# A nanobody against a cyclophilin-like fold protein, swap by swap

The target is a cyclophilin-like fold protein from Yaniella sp., and the binder is a nanobody of 121 residues. The patch it covers is largely aromatic. Phe42 and Tyr73 sit on strands and Phe50 and Trp76 on loops, with the acidic Glu40 on a strand at one side. A loop running through Asp52 and Arg54 adds charge and exposed backbone, and His43 lies next to Phe42.

Structures and outcomes here are computed, not measured: every statement about binding is a prediction that rests on how a modelled interface was scored.

Target sequence: MTVSIVHFTTDTTRVEVTMSENNAATQDFLSKLPMTVTFEDFHGKEKIAFPDERIDATGAPGMAAEIGDFFCYAPWGNFGFFYEPLAFSDDNIRMGRTDNIEGVQALDGQRVRISRAD

Starting nanobody: QVQLVESGGGLVQAGGSLRLSCAASGFTLDNSLVRWYRQAPGKEREWVAAIFVEGGDTYYADSVKGRFTISRDNAKNTVYLQMNSLKPEDTAVYYCNVLVLAPTGKIYQYWGQGTQVTVSA

Folding the sequences together gives this model.
């Protein structure tokens, strides 16, 4: 199974995300790279972004969230990172994860370039 | 013509209540994320509350949780922010922000003009 590495890059930081999940949302997200988005903090629990074009997560399985999960919110096709564990939801689709929580927090309010490492 | 019209701001004593409205015209809110932000003088704009209109899921900033309630009236194409137990710290210009998910998959963003809320001690 091939695992893609994706970089979230600003002027001051680079966050490496391992795209560990093989599902429809992950495949569609990767197919739309590179992209540039702005991340915003959502009540201190999530760092989220809204792309110009939604991610199609049709058929992808839900999850119980863990800190550092990179997820798609299926109803909207936007994506982000979780700062805290959350109970299972069919609407939250894991695509990957990162251990660099400080880097994720530094993305707030910045224009972030998202690209494959390959 | 797309418009967002906020209303319901004003002057109120601490402990009082106000209800803000965000009425949309030129599009329907049914596939929208509606958010309230506020900005006090000399401070950065901060998020207050959000609702995904179709599903009705709501979210609140910790500073307003239990005091503010966001709700929708789809027949009137309007979202409300009920603000109870108001404190002087709630004084700010309140802005309605709407993200619309179009059938094409495109996501559009609109801001209202803002409405002033002043809470006297």
């Amino acid at each position: 199974m091939t695992v893609s590495i994706v970089h979230f890059t600003t002027d001051t930081t680079r966050v490496e995300v391992t795209m560990s999940e093989n599902n429809a949302a992950t495949q569609d997200f990767l197919s739309k790279l590179p992209m540039t988005v702005t991340f915003e903090d959502f009540h201190g629990k999530e760092k989220i972004a809204f792309p110009d074009e939604r991610i199609d997560a049709t058929g992808a399985p839900g999850m119980a969230a863990e800190i550092g999960d990179f997820f798609c919110y299926a109803p909207w096709g936007n994506f982000g990172f979780f700062y805290e564990p959350l109970a299972f939801s069919d609407d939250n689709i894991r695509m990957g994860r990162t251990d660099n929580i400080e880097g994720v927090q530094a993305l707030d309010g910045q224009r972030v370039r998202i690209s494959r490492a390959d | 013509q797309v418009q967002l019209v906020e209303s319901g701001g004003g002057l109120v004593q601490a402990g009082g209540s106000l209800r803000l409205s965000c009425a949309a015209s030129g599009f329907t809110l049914d596939n929208s994320l509606v958010r309230w932000y506020r900005q006090a003088p000399g401070k950065e704009r901060e998020w207050v509350a959000a609702i995904f209109v179709e599903g009705g899921d709501t979210y609140y900033a910790d500073s307003v949780k239990g005091r503010f309630t966001i709700s929708r009236d789809n027949a009137k194409n309007t979202v409300y922010l009920q603000m109870n137990s108001l404190k002087p710290e709630d004084t700010a210009v309140y802005y309605c922000n709407v993200l619309v998910l179009a059938p094409t998959g495109k996501i559009y963003q609109y801001w209202g003009q803002g409405t002033q809320v002043t809470v006297s001690a």

Residues are numbered sequentially along each chain, not by an antibody scheme. In the starting model, the binder's Leu33 (CDR1), Phe52 (CDR2), and Leu99, Leu101 and Ile107 (CDR3) lay against the target's Trp76, most of them touching neighbouring residues too. Binder Arg35 formed a salt bridge with target Glu40, and the CDR3 backbone at Gly105 and Ile107 hydrogen-bonded to the target backbone at Arg54 and Asp52. This design was the first lead.

## 1. Arg35→Tyr

I'd call Arg35→Tyr a predicted loser for binding the target. Arg35, in CDR1, made the salt bridge with target Glu40. The variant gave no pose reliable enough to show what Tyr35 did instead. The likely reason is charge: tyrosine is neutral and cannot replace arginine's ionic pairing with an acid. The starting design stayed the current lead.

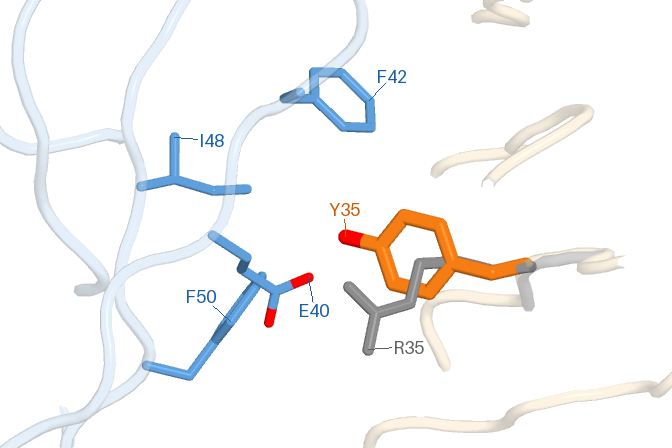
Arg35→Tyr laid onto the earlier design's pose, with the old side chain gray, the new one orange and target residues Glu40, Phe42, Ile48 and Phe50 blue. Only one of the repeated predictions is pictured each time, with dashes for its possible hydrogen bonds; the text counts only contacts that most of the models share.

## 2. Lys106→His

Change: Lys106→His. Predicted effect on the binder's hold on the target: looser. Lys106, in CDR3, had only grazed target Asp52, so there was little contact to lose. The model of the variant was too uncertain to show where His106 went. Histidine is shorter than lysine and usually carries less positive charge, but the contacts don't establish that this was the cause. The lead was unchanged.

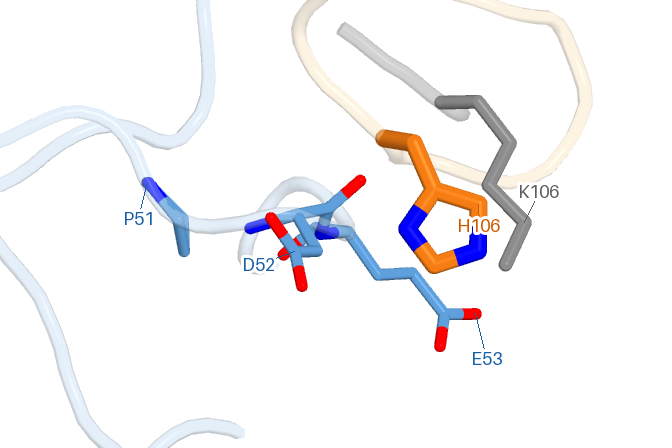
Lys106→His laid onto the earlier design's pose, near target Pro51, Asp52 and Glu53.

## 3. Ser32→Tyr with Gly105→Ala

Scored Ser32→Tyr with Gly105→Ala. Computed verdict: loss. Ser32, in CDR1, made slight contact with target Trp76, while Gly105, in CDR3, held a backbone-to-backbone hydrogen bond with target Arg54. Neither new residue could be placed with confidence. Both swaps added bulk at the interface, which may have disturbed the fit, but this pair cannot say which one mattered. The starting design remained in front.

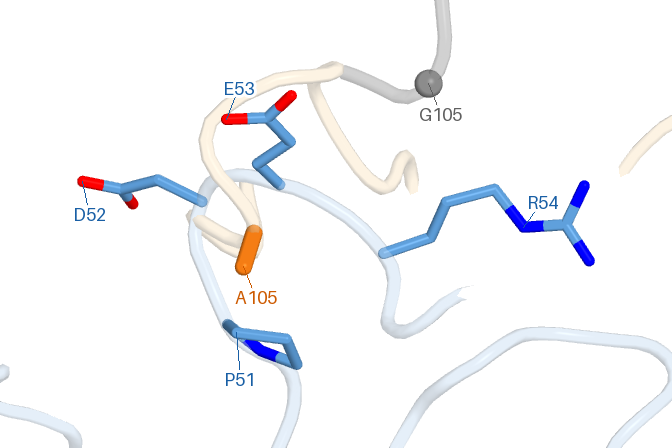
Gly105→Ala laid onto the earlier design's pose, with target Pro51, Asp52, Glu53 and Arg54.

## 4. Leu33→Trp with Tyr59→Asn

For the Leu33→Trp, Tyr59→Asn variant, we'd expect binding to be weaker than the current lead's. Leu33 had nestled against target Phe50 and Trp76, and Tyr59, in CDR2, against target Phe42. No dependable pose came back for either replacement. Asparagine is small and polar, so it probably served Phe42 less well than an aromatic ring. The much larger Trp33 may also have cost something, and the two effects were not separated. The lead stood.

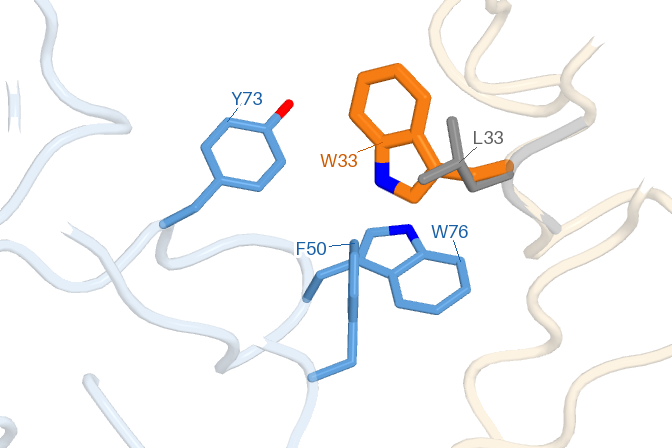
Leu33→Trp laid onto the earlier design's pose, beside target Phe50, Tyr73 and Trp76.

## 5. Ser32→Tyr

It seems, from the prediction, that the Ser32→Tyr variant binds the target less strongly than the current lead. Here the swap was tried alone, so the loss belongs to it. Ser32 had only a light touch on target Trp76, and the variant's pose was again too unsure to read. Tyrosine is far bulkier than serine, and crowding beside Trp76 is a reasonable inference. The starting design was kept.

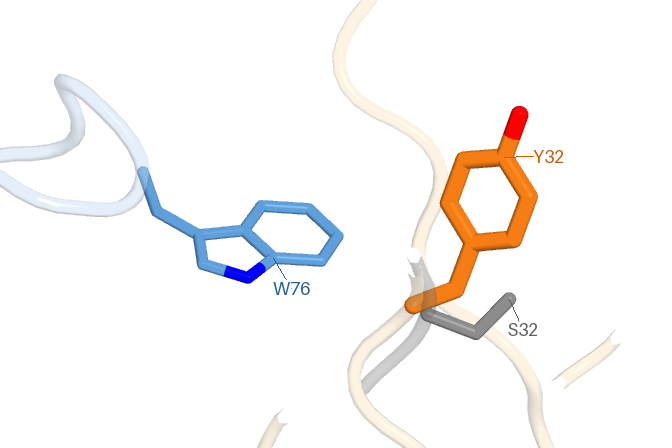
Ser32→Tyr laid onto the earlier design's pose, with target Trp76.

## 6. Asn31→Arg with Gly105→Ile

I'd call Asn31→Arg with Gly105→Ile a loser for binding the target, as predicted. Asn31, in CDR1, brushed target Trp76, and Gly105 supplied the backbone hydrogen bond to target Arg54. The contacts of Arg31 and Ile105 could not be read with any confidence. Isoleucine puts a bulky side chain where glycine has none, which may have disturbed that close backbone pairing. Arg31 could equally have contributed. The lead did not move.

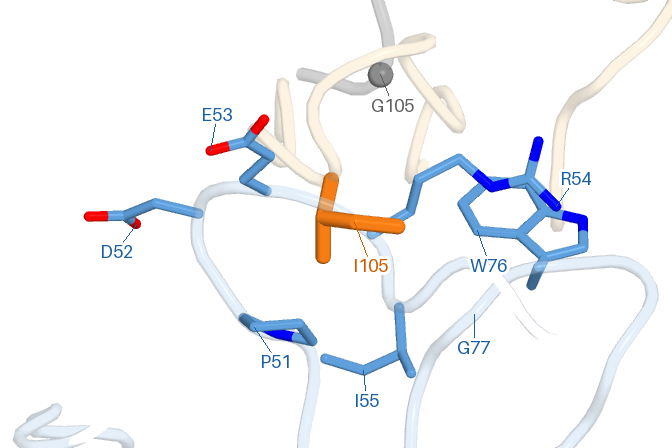
Gly105→Ile laid onto the earlier design's pose, with target residues Pro51 to Gly77 nearby, including Arg54 and Trp76.

## 7. Ser32→Ala with Leu33→Phe

Change: Ser32→Ala with Leu33→Phe. Predicted effect on the binder's hold on the target: tighter. Ala32 kept the same faint contact with target Trp76 that Ser32 had. Phe33 held on to target Phe50 and Trp76 and reached Phe42 as well. Nearby, binder Tyr59 now also touched target His43, and binder Ile107 touched target Arg54. A larger, aromatic side chain plausibly suited this aromatic patch better than leucine, though the swaps were not tested apart. Both were carried forward in the new lead.

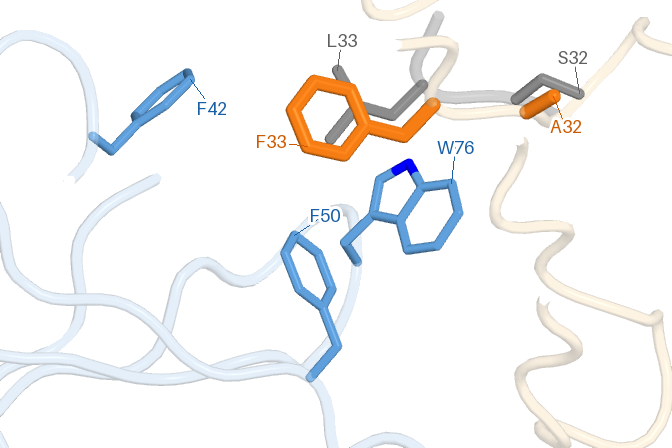
Leu33→Phe and Ser32→Ala, with target Phe42, Phe50 and Trp76.

## 8. Gln109→Arg

Scored Gln109→Arg. Computed verdict: gain. Gln109, near the end of CDR3, had no lasting contact with the target. In its place, the Arg109 side chain hydrogen-bonded to the backbone of target Phe50. Binder Phe52 also came to rest on target Phe42. Arginine is long and rich in hydrogen-bonding groups, which probably let it use a position that had been idle. Arg109 joined Ala32 and Phe33 in the lead.

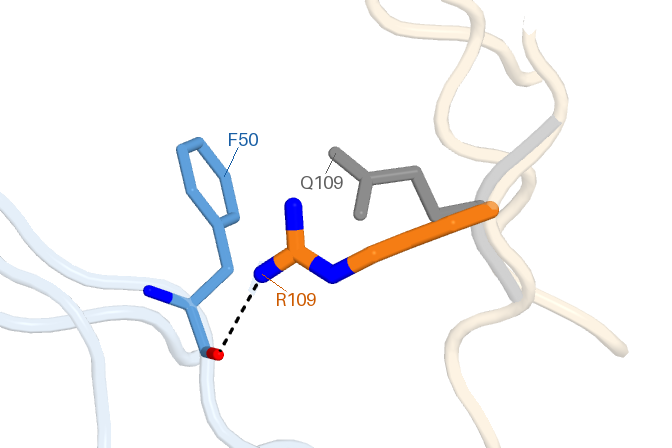
Gln109→Arg, with target Phe50.

## 9. Arg35→Asn with Phe52→Ile

For the Arg35→Asn, Phe52→Ile variant, we'd expect binding to be weaker than the current lead's. Arg35's salt bridge with target Glu40 disappeared, as did Phe52's packing against target Phe42, Tyr73 and Trp76. Neither new residue made a stable contact. Arg109 also dropped its hydrogen bond to Phe50, and a new touch between binder Ile107 and Phe50 did not make up for it. Losing a charge and an aromatic ring together fits the result, but not how much each cost. The lead held.

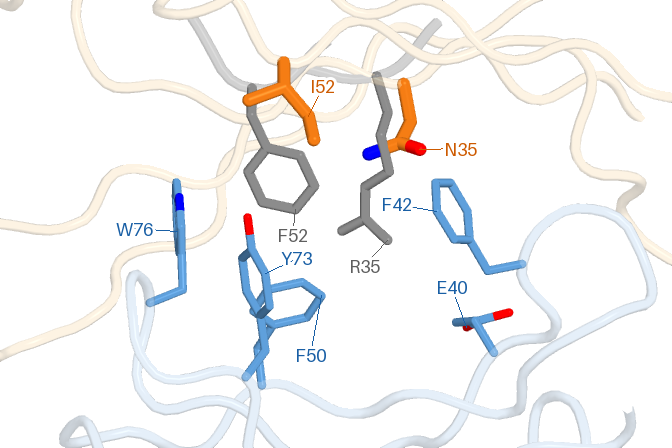
Phe52→Ile and Arg35→Asn, with target Glu40, Phe42, Phe50, Tyr73 and Trp76.

## 10. Pro103→Glu

It seems, from the prediction, that the Pro103→Glu variant binds the target more strongly than the current lead. Pro103, in CDR3, had no steady contact with the target, and neither did Glu103. The listed contacts therefore don't explain the gain. It came from a single swap, so the credit is clear even though the mechanism is not. Glu103 was carried forward.

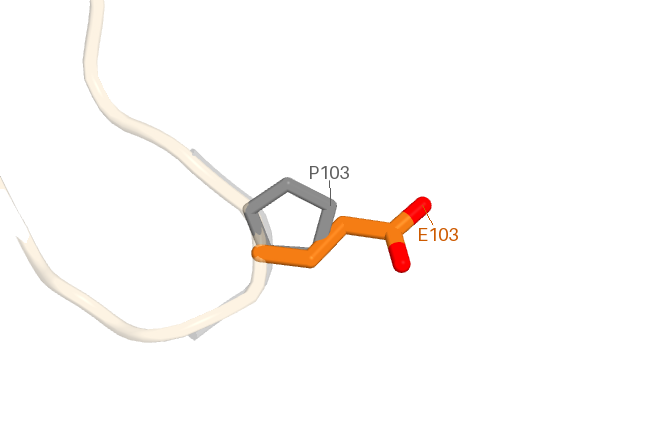
Pro103→Glu, with no target residue close enough to be drawn.

## 11. Asp57→Gln with Lys106→Tyr

I'd call Asp57→Gln with Lys106→Tyr a predicted loser for binding the target. Residue 57, in CDR2, had no steady target contact before or after. Lys106 had skimmed target Asp52 and Glu53, and Tyr106 settled against Glu53. Meanwhile, binder Phe52 lost its contact with target Phe42. That lost aromatic packing may account for the drop, but the pair leaves open which swap caused it. The lead stayed put.

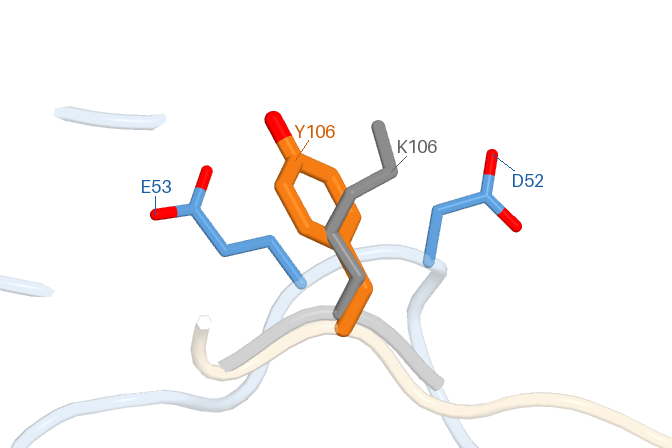
Lys106→Tyr in the variant that also carried Asp57→Gln, with target Asp52 and Glu53.

## 12. Gly55→Ser with Lys106→Tyr

Change: Gly55→Ser with Lys106→Tyr. Predicted effect on the binder's hold on the target: neither tighter nor looser. Residue 55, in CDR2, stayed clear of the target as either glycine or serine. Tyr106 again lay against target Glu53, where Lys106 had made only glancing contact. Trading a charged side chain for a ring beside an acid probably brought little net benefit. With no advantage to show, neither swap was adopted.

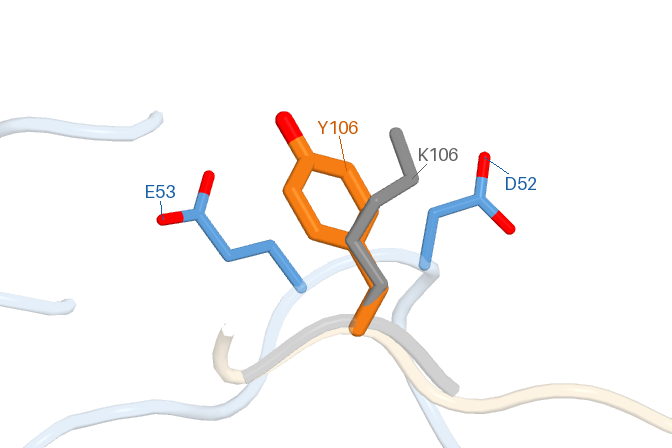
Lys106→Tyr in the variant that also carried Gly55→Ser, with target Asp52 and Glu53.

## 13. Arg35→Gly with Ile107→Lys

Scored Arg35→Gly with Ile107→Lys. Computed verdict: a large loss. Arg35 had paired with target Glu40. Ile107 had packed among target Phe50, Pro51, Arg54 and Trp76, while its backbone hydrogen-bonded to Asp52. The variant's pose was too doubtful to trace either new residue. Glycine has no charge to offer Glu40, and lysine puts a positive charge into a largely greasy contact. Either could have hurt, and their shares were not resolved. The lead survived.

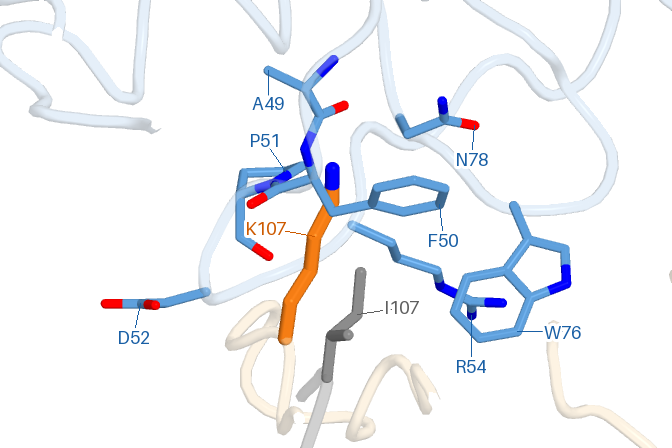
Ile107→Lys laid onto the earlier design's pose, with target residues including Phe50, Pro51, Asp52, Arg54 and Trp76.

## 14. Phe33→Tyr with Gly105→Leu

For the Phe33→Tyr, Gly105→Leu variant, we'd expect binding to be far weaker than the current lead's. Tyr33 kept target Phe50 and Trp76 but lost Phe42, and binder Phe52 let go of Phe42 too. Leu105 preserved the backbone hydrogen bond with target Arg54 and even added packing on Glu53 and Arg54. Those extra contacts evidently did not compensate. Weaker cover over Phe42 is a plausible cause, though the two swaps remain entangled. The lead was retained.

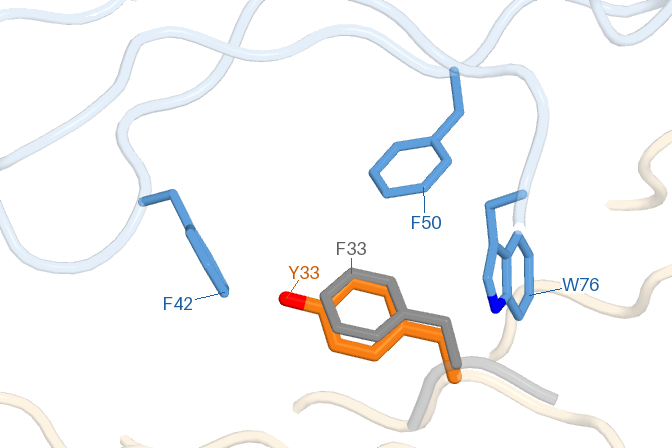
Phe33→Tyr, with target Phe42, Phe50 and Trp76.

## 15. Gly105→Arg with Arg109→Met

It seems, from the prediction, that the Gly105→Arg, Arg109→Met variant binds the target much less strongly than the current lead. By this stage Arg109 made a salt bridge with target Asp52 as well as its hydrogen bond to the Phe50 backbone. Gly105 still paired with Arg54 through its backbone. Neither replacement could be located reliably. Methionine has no charge for Asp52, and Arg105 set a positive charge near target Arg54, so both swaps are suspects. The lead remained.

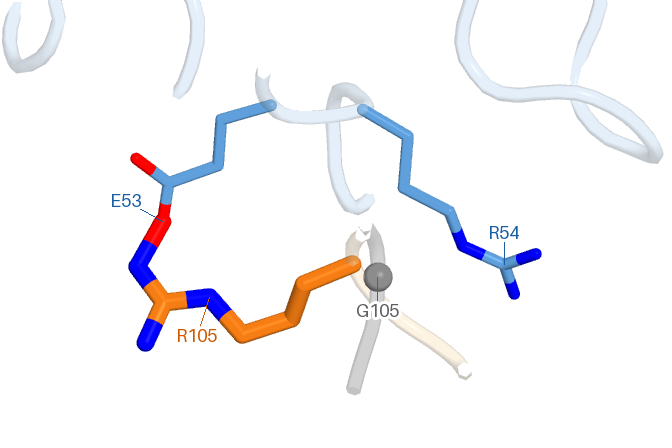
Gly105→Arg, with target Glu53 and Arg54.

## 16. Phe33→Met

I'd call Phe33→Met a predicted loser for binding the target. Met33 still touched target Phe42, Phe50 and Trp76, the same three residues as Phe33. What changed was nearby: binder Phe52 lost its contact with Phe42. Methionine is greasy but not aromatic, so it was probably a poorer partner for this cluster of rings. Phe33 stayed in the lead.

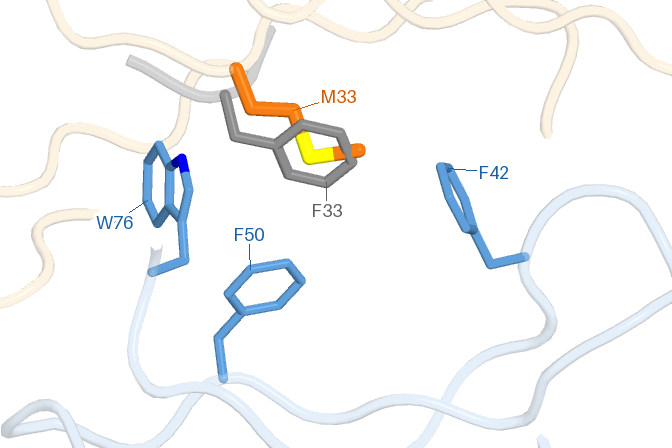
Phe33→Met, with target Phe42, Phe50 and Trp76.

## 17. Ile107→Lys

Change: Ile107→Lys. Predicted effect on the binder's hold on the target: much looser. Tried alone, this swap was enough for a large loss. Ile107 had packed against target Phe50, Pro51, Arg54 and Trp76, with its backbone bonded to Asp52. Lys107 had no trustworthy pose. A charged side chain is a poor substitute for a greasy one in such a spot, and it also put like charge near Arg54. The lead was unchanged.

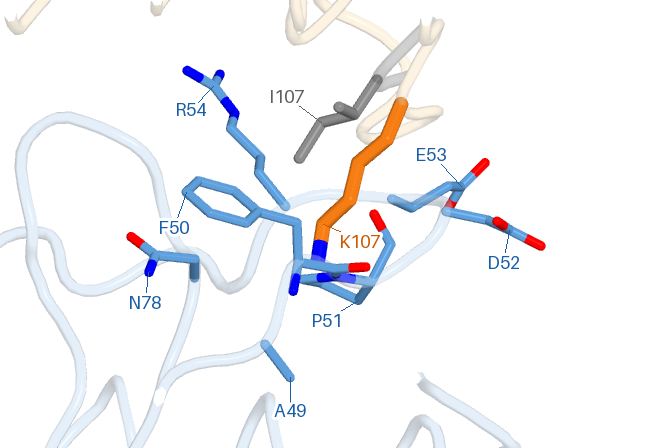
Ile107→Lys laid onto the earlier design's pose, with target residues including Phe50, Pro51, Asp52, Glu53 and Arg54.

## The best design and what this target wants

The overall best was the lead set by Pro103→Glu. It carries Ala32, Phe33, Glu103 and Arg109, and it was predicted to bind far better than the start, with moderate confidence in the modelled interface.

Best design: QVQLVESGGGLVQAGGSLRLSCAASGFTLDNAFVRWYRQAPGKEREWVAAIFVEGGDTYYADSVKGRFTISRDNAKNTVYLQMNSLKPEDTAVYYCNVLVLAETGKIYRYWGQGTQVTVSA

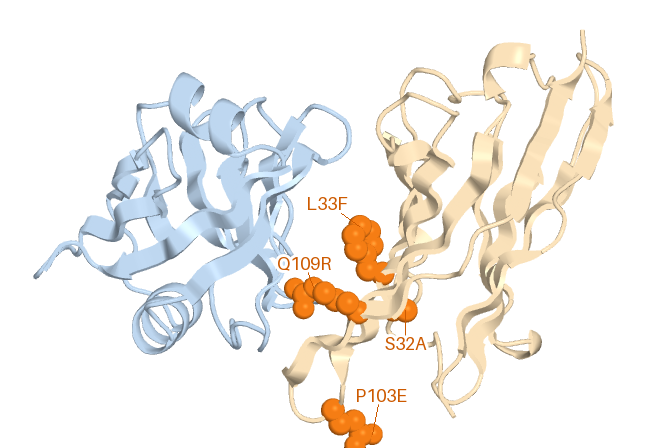
The whole final complex, target pale blue and binder pale orange, with the side chains that differ from the start as orange spheres.

The predictions favor a binder that covers the aromatic patch with rings and greasy side chains and places positive charge at its acidic edges. Position 33 is central, and phenylalanine did best there. Methionine alone was worse, while tryptophan and tyrosine lost only in company with other swaps. Its neighbour, position 32, should stay small, since tyrosine alone cost binding. Phe52 and Tyr59 appear to support the same patch, though each was replaced only alongside another residue.

Arginine is favored at 35, facing Glu40: tyrosine lost alone, and asparagine and glycine lost in pairs. Arginine at 109 helped on its own, reaching the Phe50 backbone and later Asp52. Position 107 wants a greasy side chain such as isoleucine, and lysine there should be avoided.

Gly105 is best left alone. Alanine, isoleucine, leucine and arginine all appeared in losing variants, though never by themselves. Position 106 is less clear: histidine lost, while tyrosine broke even in one pairing and lost in another. Glu103 is worth keeping, with its benefit still unexplained. Leu99 and Leu101 also pack on Trp76, but no swap tested them.